The starting design was a 116-residue nanobody (VHH) modelled against 7,8-dihydroneopterin aldolase from Porphyromonas.

Target sequence: MKATIRIVNAHFYSYIGALPEEQVLGNRYIVNLTATYDASQAVQSDDVADAVSYADLYNVVADKIGHSRDNLLEYVAGQILKEILTNYKLVDSCEITIQKAIPPIAGIIEAASVTLAASREDNK

Starting nanobody: QLQLVESGGGLVQAGGSLRLSCTASGSTSKMGWFRQGPGKEREFVAVISSLGDFTYYVDSVKGRFTISRDNAKNTLYLQMNSLKSEDTAVYYCAAVSLSERKKVYWGKGTRVTVSS

Computed backbone of the complex, before any changes:
């Protein structure tokens, strides 16, 4: 029995980016994360140890994106996925979208975003 | 070149209030306040979006300071309430020009001294 667990619209303020404006004044970010795992045991046991904790997934995201001084959203997203798959063995696959609100470009857009996905099979 | 001029600094008793202003010579996008205390590095205080619909503050000033802007006057404000001695610093205005995304412009600063 496969479960999908989600972090929905988590808000952060961070200094990710290559431009001085981003590094000095920062930007608002909205993060969505989806993780899949086999919940067959959790469904029967009602034991939190048999499930993936959304609080743990949130804390991974919060720690990495909230303190990042990295240049690329792809880099930050990749590091989050790597940490989740490495430290949470129940997770089969994981997808993250990091949205930068009102990016520093000449055009008029609401946001720019990066979506990365990885699975345990991608180690091959 | 965008120019920024801060004003409104001064000496104030602990628990008191002060309002800083920063007037820009042209249109700006994001604007913010930074401060530098004695023997310390410049630190972030608050930032406001171009339209004023989003603000963000360092934890130490949340609930006491309010950043705002008046785009018709090209002016940024910082309302500082419940001032503490740790708020003593030179306060700097920072802004991004709408046309120059690669450069952050700085004012010369205005001094705030909080006495007990």
């Amino acid at each position: 029995m496969k479960a999908t667990i989600r972090i929905v619209n988590a808000h952060f303020y961070s200094y990710i980016g290559a431009l001085p404006e981003e590094q000095v004044l920062g930007n608002r970010y909205i993060v969505n994360l989806t993780a899949t795992y086999d919940a067959s045991q959790a469904v029967q046991s009602d034991d939190v140890a048999d499930a993936v904790s959304y609080a743990d997934l949130y804390n991974v995201v919060a720690d990495k994106i909230g303190h990042s001084r990295d240049n690329l959203l792809e880099y930050v997203a990749g590091q989050i996925l790597k940490e989740i798959l490495t430290n949470y063995k129940l997770v089969d696959s994981c997808e993250i979208t990091i949205q930068k609100a009102i990016p520093p470009i000449a055009g008029i857009i609401e946001a720019a975003s990066v979506t990365l996905a990885a699975s345990r099979e991608d180690n091959k | 070149q965008l120019q920024l001029v801060e004003s409104g600094g001064g000496l104030v008793q602990a628990g008191g209030s002060l309002r800083l202003s920063c007037t820009a010579s042209g249109s700006t996008s994001k604007m913010g306040w930074f401060r530098q205390g004695p023997g310390k590095e410049r630190e972030f205080v608050a930032v406001i979006s171009s339209l004023g619909d989003f603000t963000y503050y360092v934890d130490s000033v949340k609930g006491r300071f309010t950043i705002s802007r008046d785009n018709a006057k090209n002016t940024l404000y910082l309302q500082m309430n419940s001032l503490k001695s740790e708020d003593t610093a030179v306060y700097y205005c920072a802004a991004v020009s709408l046309s120059e995304r690669k450069k952050v412009y700085w004012g010369k600063g205005t001094r705030v001294t909080v006495s007990s």

All structures and binding changes here were predicted by computer, not measured in the lab. Numbering runs sequentially along each chain, without an antibody scheme, and residues belong to the binder unless marked as the target's.

The nanobody sat against a helical patch formed by target P20, E21, V24 and L25. F34, V104 and W106 gathered around target V24, while V96 rested against target E21 and R101 formed a salt bridge with it. K30 lay along target L25 and hydrogen-bonded to target N27 and the backbone of target G26. V47, F54 and Y56 met target Y13 on a strand, with F54 also reaching target R28. This design was the first baseline.

## Step 1: S50Q+V96A

Once S50Q+V96A was introduced, the nanobody became a tighter predicted binder. Position 50 had no lasting target contact before or after, and the smaller A96 still rested against target E21. That glutamate changed partners, losing its salt bridge to R101 and gaining a hydrogen bond from S29. Trimming the valine may have given it room to settle, but neither swap was tested alone. Both entered the baseline.

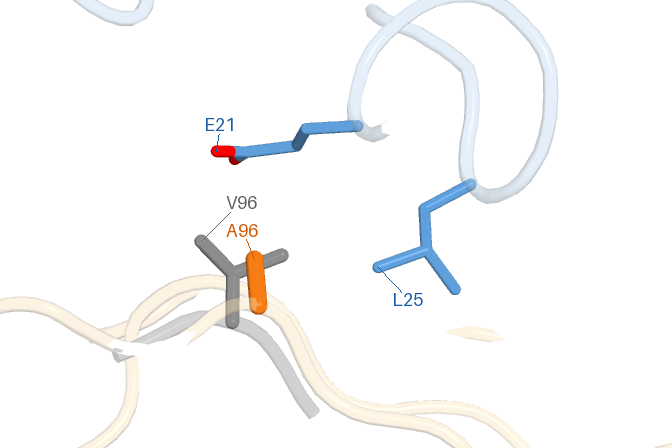
V96A beside target E21 and L25, with the old side chain gray, the new one orange and target residues blue. In every panel, a dashed line is a polar contact in that particular model; some don't hold up in repeat predictions, and the text doesn't count them.

## Step 2: S29G+K30R

Variant S29G+K30R had far lower predicted affinity than the baseline. Glycine removed the serine's hydrogen bond to target E21. R30 kept the lysine's contacts with target L25 and G26 and also reached target I102, packing against it and bonding to its backbone. Extra contacts thus did not guarantee a better design, and the pair was dropped.

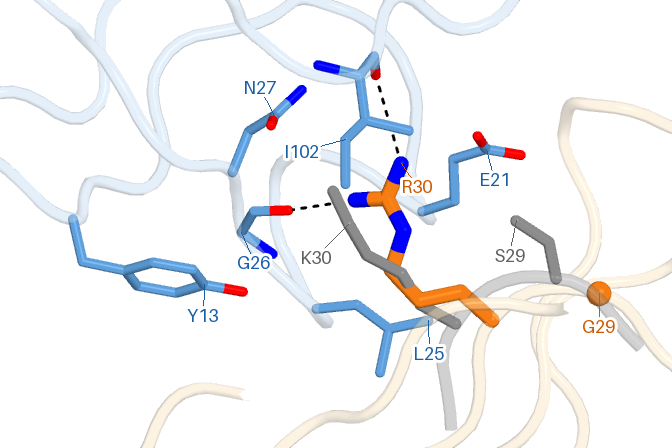
K30R and S29G with target Y13, E21, L25, G26, N27 and I102.

## Step 3: A96W+V104R

When introduced into this binder, A96W+V104R severely impaired predicted binding. A96 had touched target E21, and V104 had covered target P20 and V24, but the variant could not be placed reliably. Tryptophan may have crowded the helix, or arginine may have brought charge onto a nonpolar surface. The baseline stood.

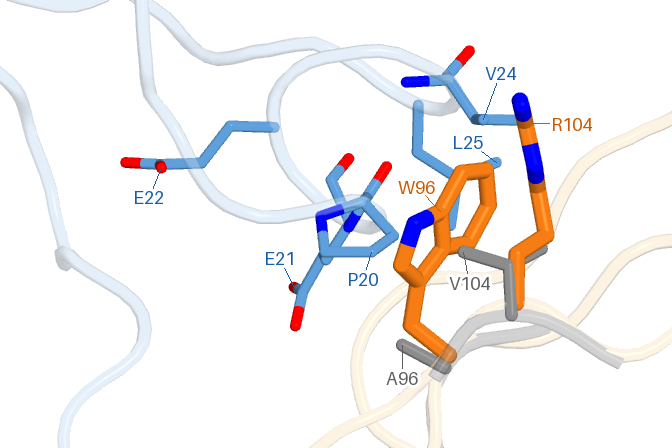
V104R and A96W overlaid on the earlier pose, near target P20, E21, V24 and L25.

## Step 4: S29G+K102G

Relative to the baseline, S29G+K102G strengthened the predicted association with the target. Position 29 again lost its hydrogen bond. K102 had leaned on target L19, whereas G102 made a backbone-to-backbone hydrogen bond with target E21, perhaps helped by glycine's flexibility. R101 now met target L19, and V104 reached target E21.

Both swaps were carried forward. Since S29G also appeared in step 2, K30R became the likelier cause of that loss.

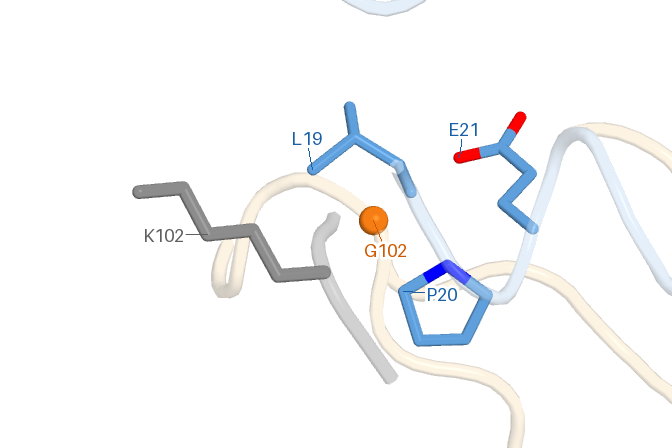
K102G beside target L19, P20 and E21.

## Step 5: S99R+G102R

The binder carrying S99R+G102R roughly matched the baseline in predicted binding. Position 99 made no persistent contact as either residue. R102 kept the backbone bond to target E21, added a salt bridge to it, lay against target L19, E21 and P104, and hydrogen-bonded to the backbone of target I105.

Meanwhile, R101 lost a hydrogen bond to the backbone of target P104, and V104 left target E21. Those losses, or the charge at 99, may have offset the gains. Neither swap was kept.

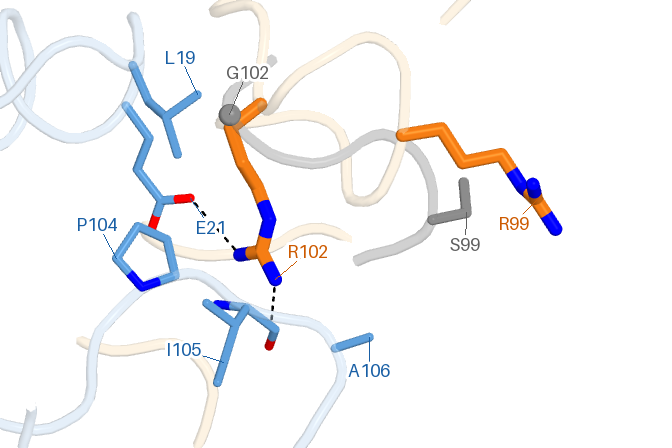
G102R and S99R with target L19, E21, P104, I105 and A106.

## Step 6: F54T+A94P

When F54T+A94P was modelled, the complex was destabilized. F54 had spanned target Y13 and R28, but the shorter threonine reached only the arginine. P94 pressed against target V24 and L25, where alanine had only grazed the leucine, and F34 lost its contact with that leucine. Either the missing ring or the rearranged packing could explain the decline, and the pair was set aside.

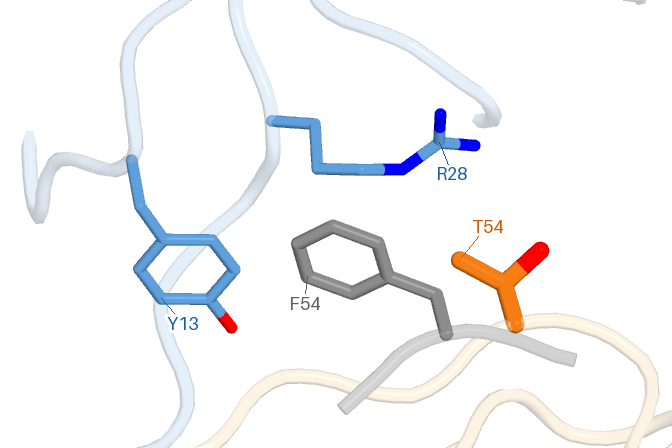
F54T beside target Y13 and R28.

## Step 7: G32M+V47F

With G32M+V47F in place, the nanobody became a much weaker predicted binder. G32 had just brushed target L25, and V47 had sat against target Y13 and L25. No dependable pose emerged for the variant. Both swaps added bulk near the same leucine, so crowding was a plausible cause. The baseline was unchanged.

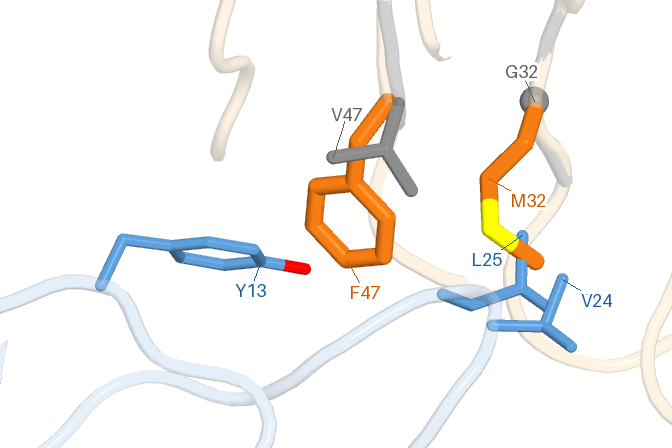
V47F and G32M overlaid on the earlier pose, near target Y13, V24 and L25.

## Step 8: K30Y+F54W

For K30Y+F54W, computed affinity was far below the baseline's. The variant's placement was uncertain, leaving only the old contacts to reason from. K30 had offered a flexible stem to target L25 and an amine suited to target G26 and N27, which a rigid tyrosine might struggle to imitate. Tryptophan also enlarged the ring that had faced target Y13 and R28. Both swaps were discarded.

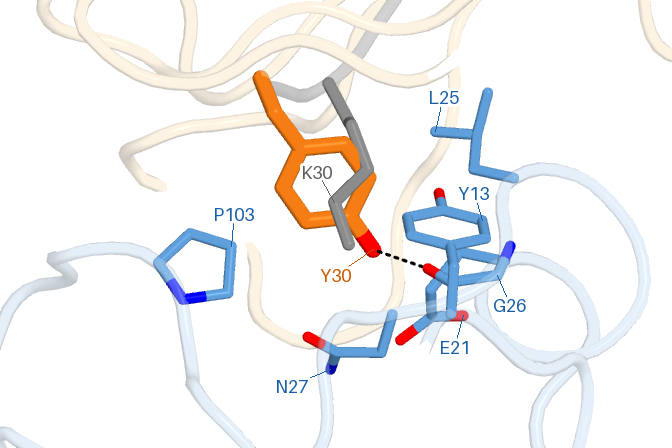
K30Y with target Y13, E21, L25, G26, N27 and P103.

## Step 9: G32R+Y56Q

Introducing G32R+Y56Q greatly impaired predicted binding. Arginine put a long, charged side chain where glycine had skimmed target L25, and glutamine removed the ring that had rested on target Y13. Either could have disturbed this largely nonpolar surface, but without a trustworthy pose the cause stayed open. The baseline held.

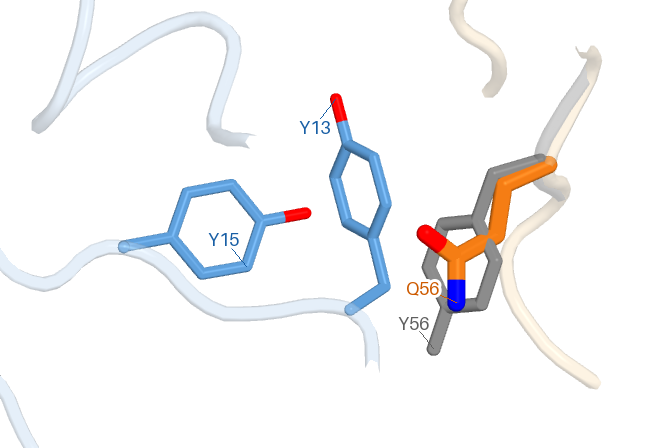
Y56Q overlaid on the earlier pose, near target Y13 and Y15.

## Step 10: A95V+G102D

Compared with the baseline, A95V+G102D weakened the modelled association. V95 lost alanine's faint contact with target L25. D102 lacked the backbone bond to target E21 and only brushed target L19 and P20, while R101 slipped off that leucine. Repulsion between the aspartate and target E21 was a reasonable suspect, though the valine may have contributed. Neither swap was retained.

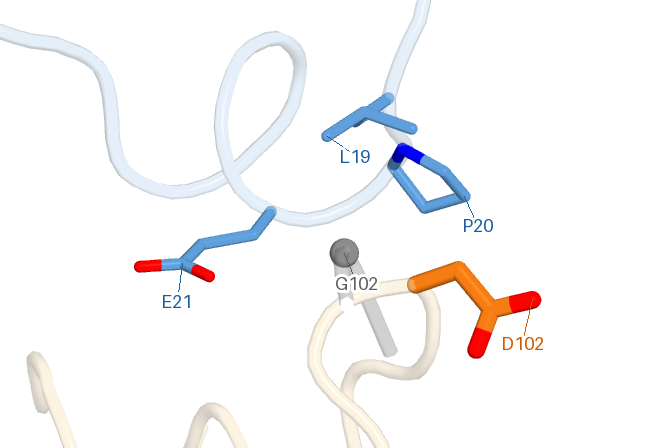
G102D beside target L19, P20 and E21.

## Step 11: F54Y+A95D

The binder carrying F54Y+A95D fell far short of the baseline in predicted binding. Y54 met target Y13 and R28 as phenylalanine had, and position 95 still only grazed target L25. Farther away, R101 lost its bond to the backbone of target P104, and G102 traded its backbone-to-backbone bond with target E21 for another hydrogen bond to that residue. A poorly accommodated charge at 95 may have shifted the binder's loop. The pair was dropped.

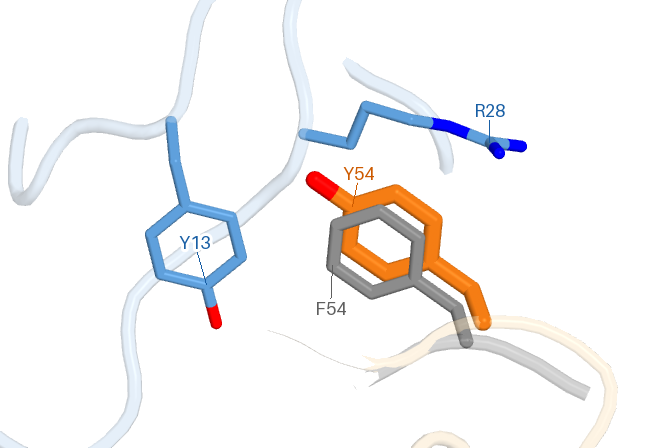
F54Y beside target Y13 and R28.

## Step 12: Y56F+V104W

When Y56F+V104W was modelled, the complex was strongly destabilized. Y56 had contacted target Y13, and V104 had fitted against target E21 and V24, but the new contacts could not be assigned reliably. Forcing tryptophan against the helix seemed more disruptive than removing a hydroxyl, although the effects were not separated. The baseline remained.

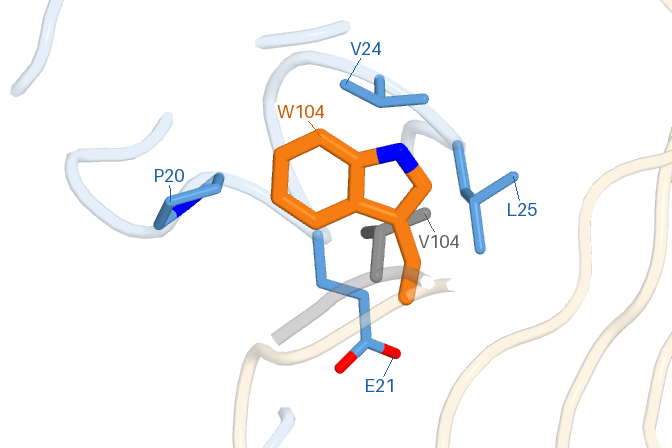
V104W with target P20, E21, V24 and L25.

## Step 13: K30L+Y56I

Once K30L+Y56I was introduced, the nanobody was predicted to bind much more weakly. It had no well-defined pose. Leucine could offer a nonpolar surface to target L25, but no side-chain hydrogen bonds to target G26 or N27. Isoleucine replaced the flat ring beside target Y13 with a branched shape. Either change may have mattered, and neither was kept.

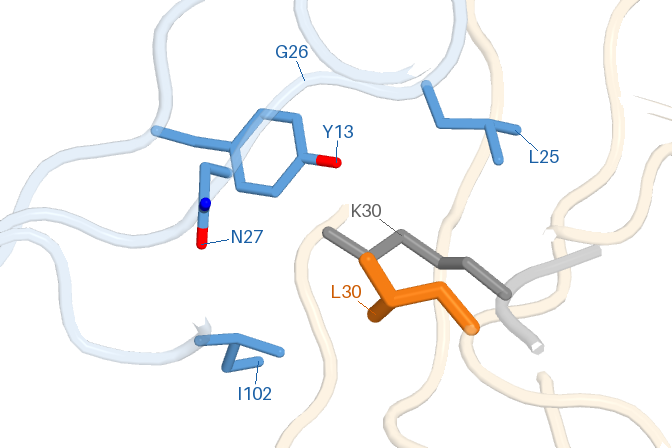
K30L with target Y13, L25, G26, N27 and I102.

## Step 14: K30I+R101Y

Variant K30I+R101Y had much lower expected affinity than the baseline. I30 lay against target E21 and L25, but the hydrogen bonds to target G26 and N27 were gone. Y101 preserved arginine's contact with target L19 and its bond to the backbone of target P104, and added packing against target P104 and I105. This pointed toward lysine's polar tip as the costly loss, though removing the charge at 101 could also have hurt. The baseline stood.

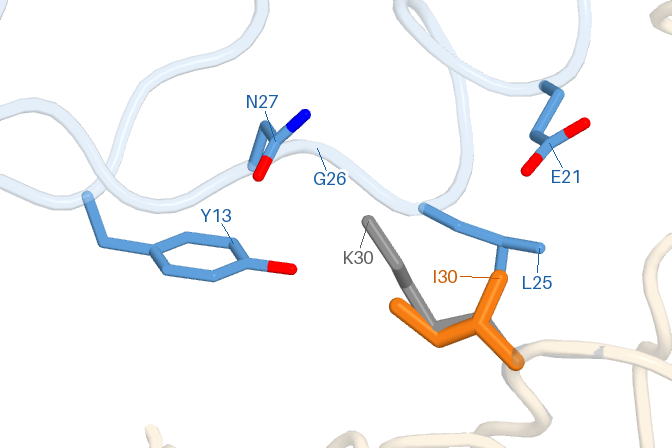
K30I with target Y13, E21, L25, G26 and N27.

## Step 15: Y56A+V104L

When placed in this binder, Y56A+V104L impaired predicted binding. L104 spread beyond valine's footprint on target E21 and V24 to include target P20 and L25. A56, however, no longer reached target Y13. Broader coverage of the helix apparently did not repay the missing ring, or was itself too snug. The pair was set aside.

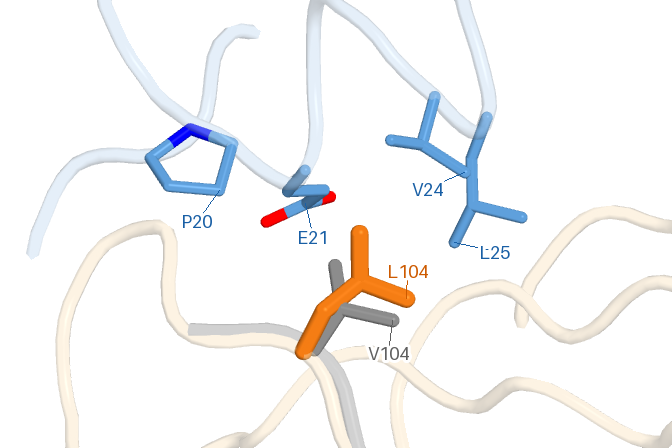
V104L with target P20, E21, V24 and L25.

## Step 16: K30M+V47A

Relative to the baseline, K30M+V47A sharply weakened the predicted association, and no reliable pose was found. Methionine resembled lysine's stem but lacked the amine for target G26 and N27. Alanine shortened a side chain that had touched target Y13 and L25, possibly leaving a gap. Neither swap went forward.

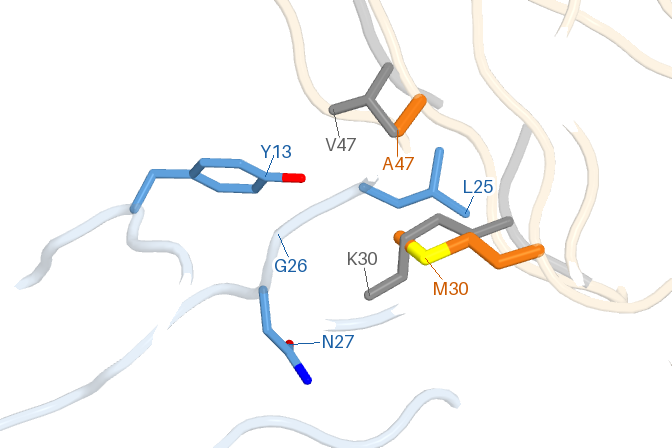
K30M and V47A with target Y13, L25, G26 and N27.

## Step 17: F54Y+G102R

The binder carrying F54Y+G102R outperformed the baseline in predicted binding. Y54 kept an aromatic ring against target Y13 and R28. As in step 5, R102 preserved glycine's backbone bond and added a salt bridge to target E21, packing against target L19, E21 and P104, and a bond to the backbone of target I105. K30 gained packing and a backbone hydrogen bond with target E21. In exchange, V104 left that glutamate and R101 released target L19 and P104.

Arginine's reach and charge offered an appealing explanation, but the same contacts had yielded only a tie alongside S99R, so the credit belonged to the pair. The result also suggested that A95D had been the trouble in step 11. Both F54Y and G102R joined the baseline.

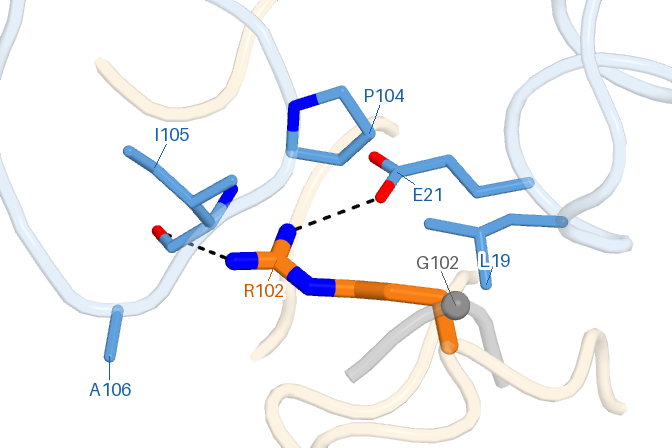
G102R with target L19, E21, P104, I105 and A106.

## Step 18: M31Y+E100V

When M31Y+E100V was modelled, the complex was destabilized. Before and after, position 31 only skimmed target L25 and position 100 only skimmed target L19. The contacts did not explain the loss, and the baseline was retained.

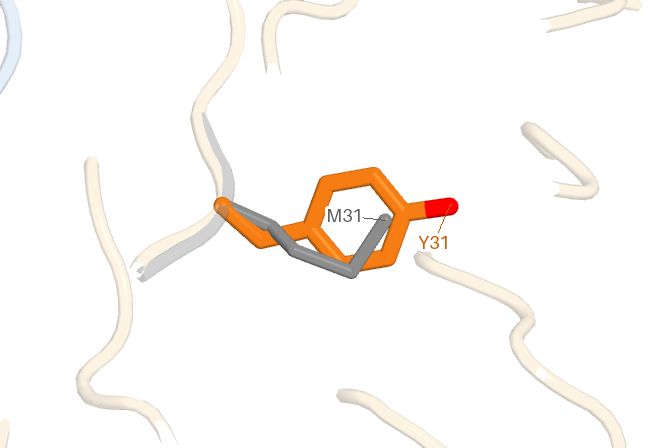
M31Y, with no target residue close enough to be drawn.

## Step 19: Y56L+K103W

With Y56L+K103W introduced, the nanobody became a far weaker predicted binder and could not be positioned with confidence. Leucine removed the ring that had met target Y13, while tryptophan added bulk and removed a charge where K103 had lightly touched target P20. Either might have been responsible, and both were dropped.

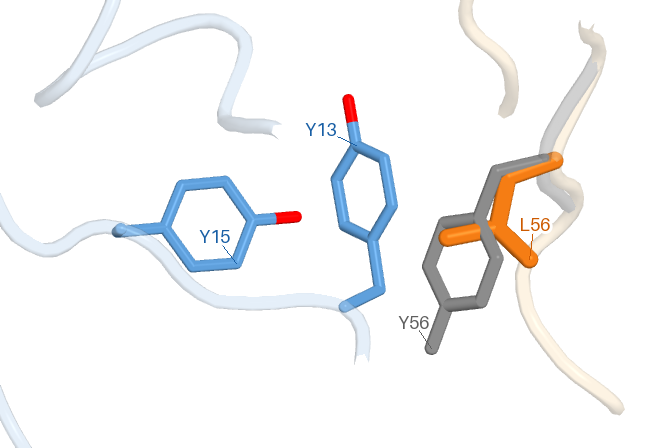
Y56L overlaid on the earlier pose, near target Y13 and Y15.

## The resulting design

The best design overall came from step 17. It carried S29G+S50Q+F54Y+V96A+K102R relative to the start and ranked far above it in predicted binding, with moderate confidence in the modelled interface.

Final nanobody: QLQLVESGGGLVQAGGSLRLSCTASGSTGKMGWFRQGPGKEREFVAVISQLGDYTYYVDSVKGRFTISRDNAKNTLYLQMNSLKSEDTAVYYCAAASLSERRKVYWGKGTRVTVSS

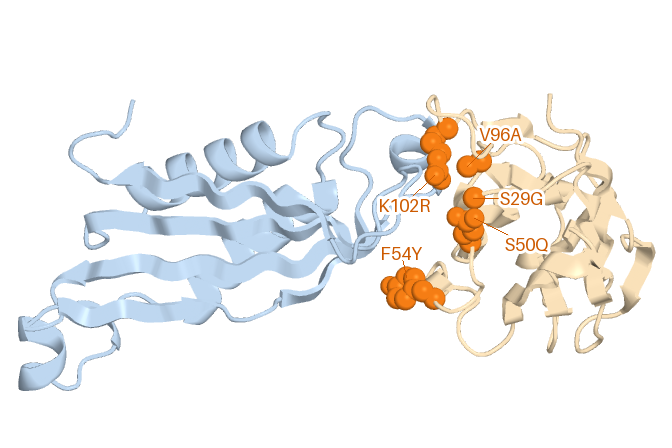
The whole final complex, with the target pale blue, the binder pale orange and side chains that differ from the start as orange spheres.

## What this target wants

The predictions favored a close nonpolar fit around target P20, V24 and L25, supplied by F34, V47, V104 and W106, with a small A96 beside target E21. F34 and W106 were never varied. At target Y13 they favored aromatic rings, with tyrosine at both 54 and 56 in the best design. Every variant that replaced Y56 fared worse.

The favored polar anchors were K30 and position 102. Lysine combined packing on target L25 with hydrogen bonds to target G26 and N27, and every variant replacing it fell far behind, even with arginine. At 102, glycine and arginine both supported a backbone bond to target E21, and arginine also paired with its charge and reached the loop at target P104 and I105.

Because swaps came in pairs, the cautions for individual positions remain inferences. The predictions favored keeping K30 and the rings at 54 and 56, and avoiding bulky replacements at 32, 47, 96 and 104 and negative charge at 95 or 102.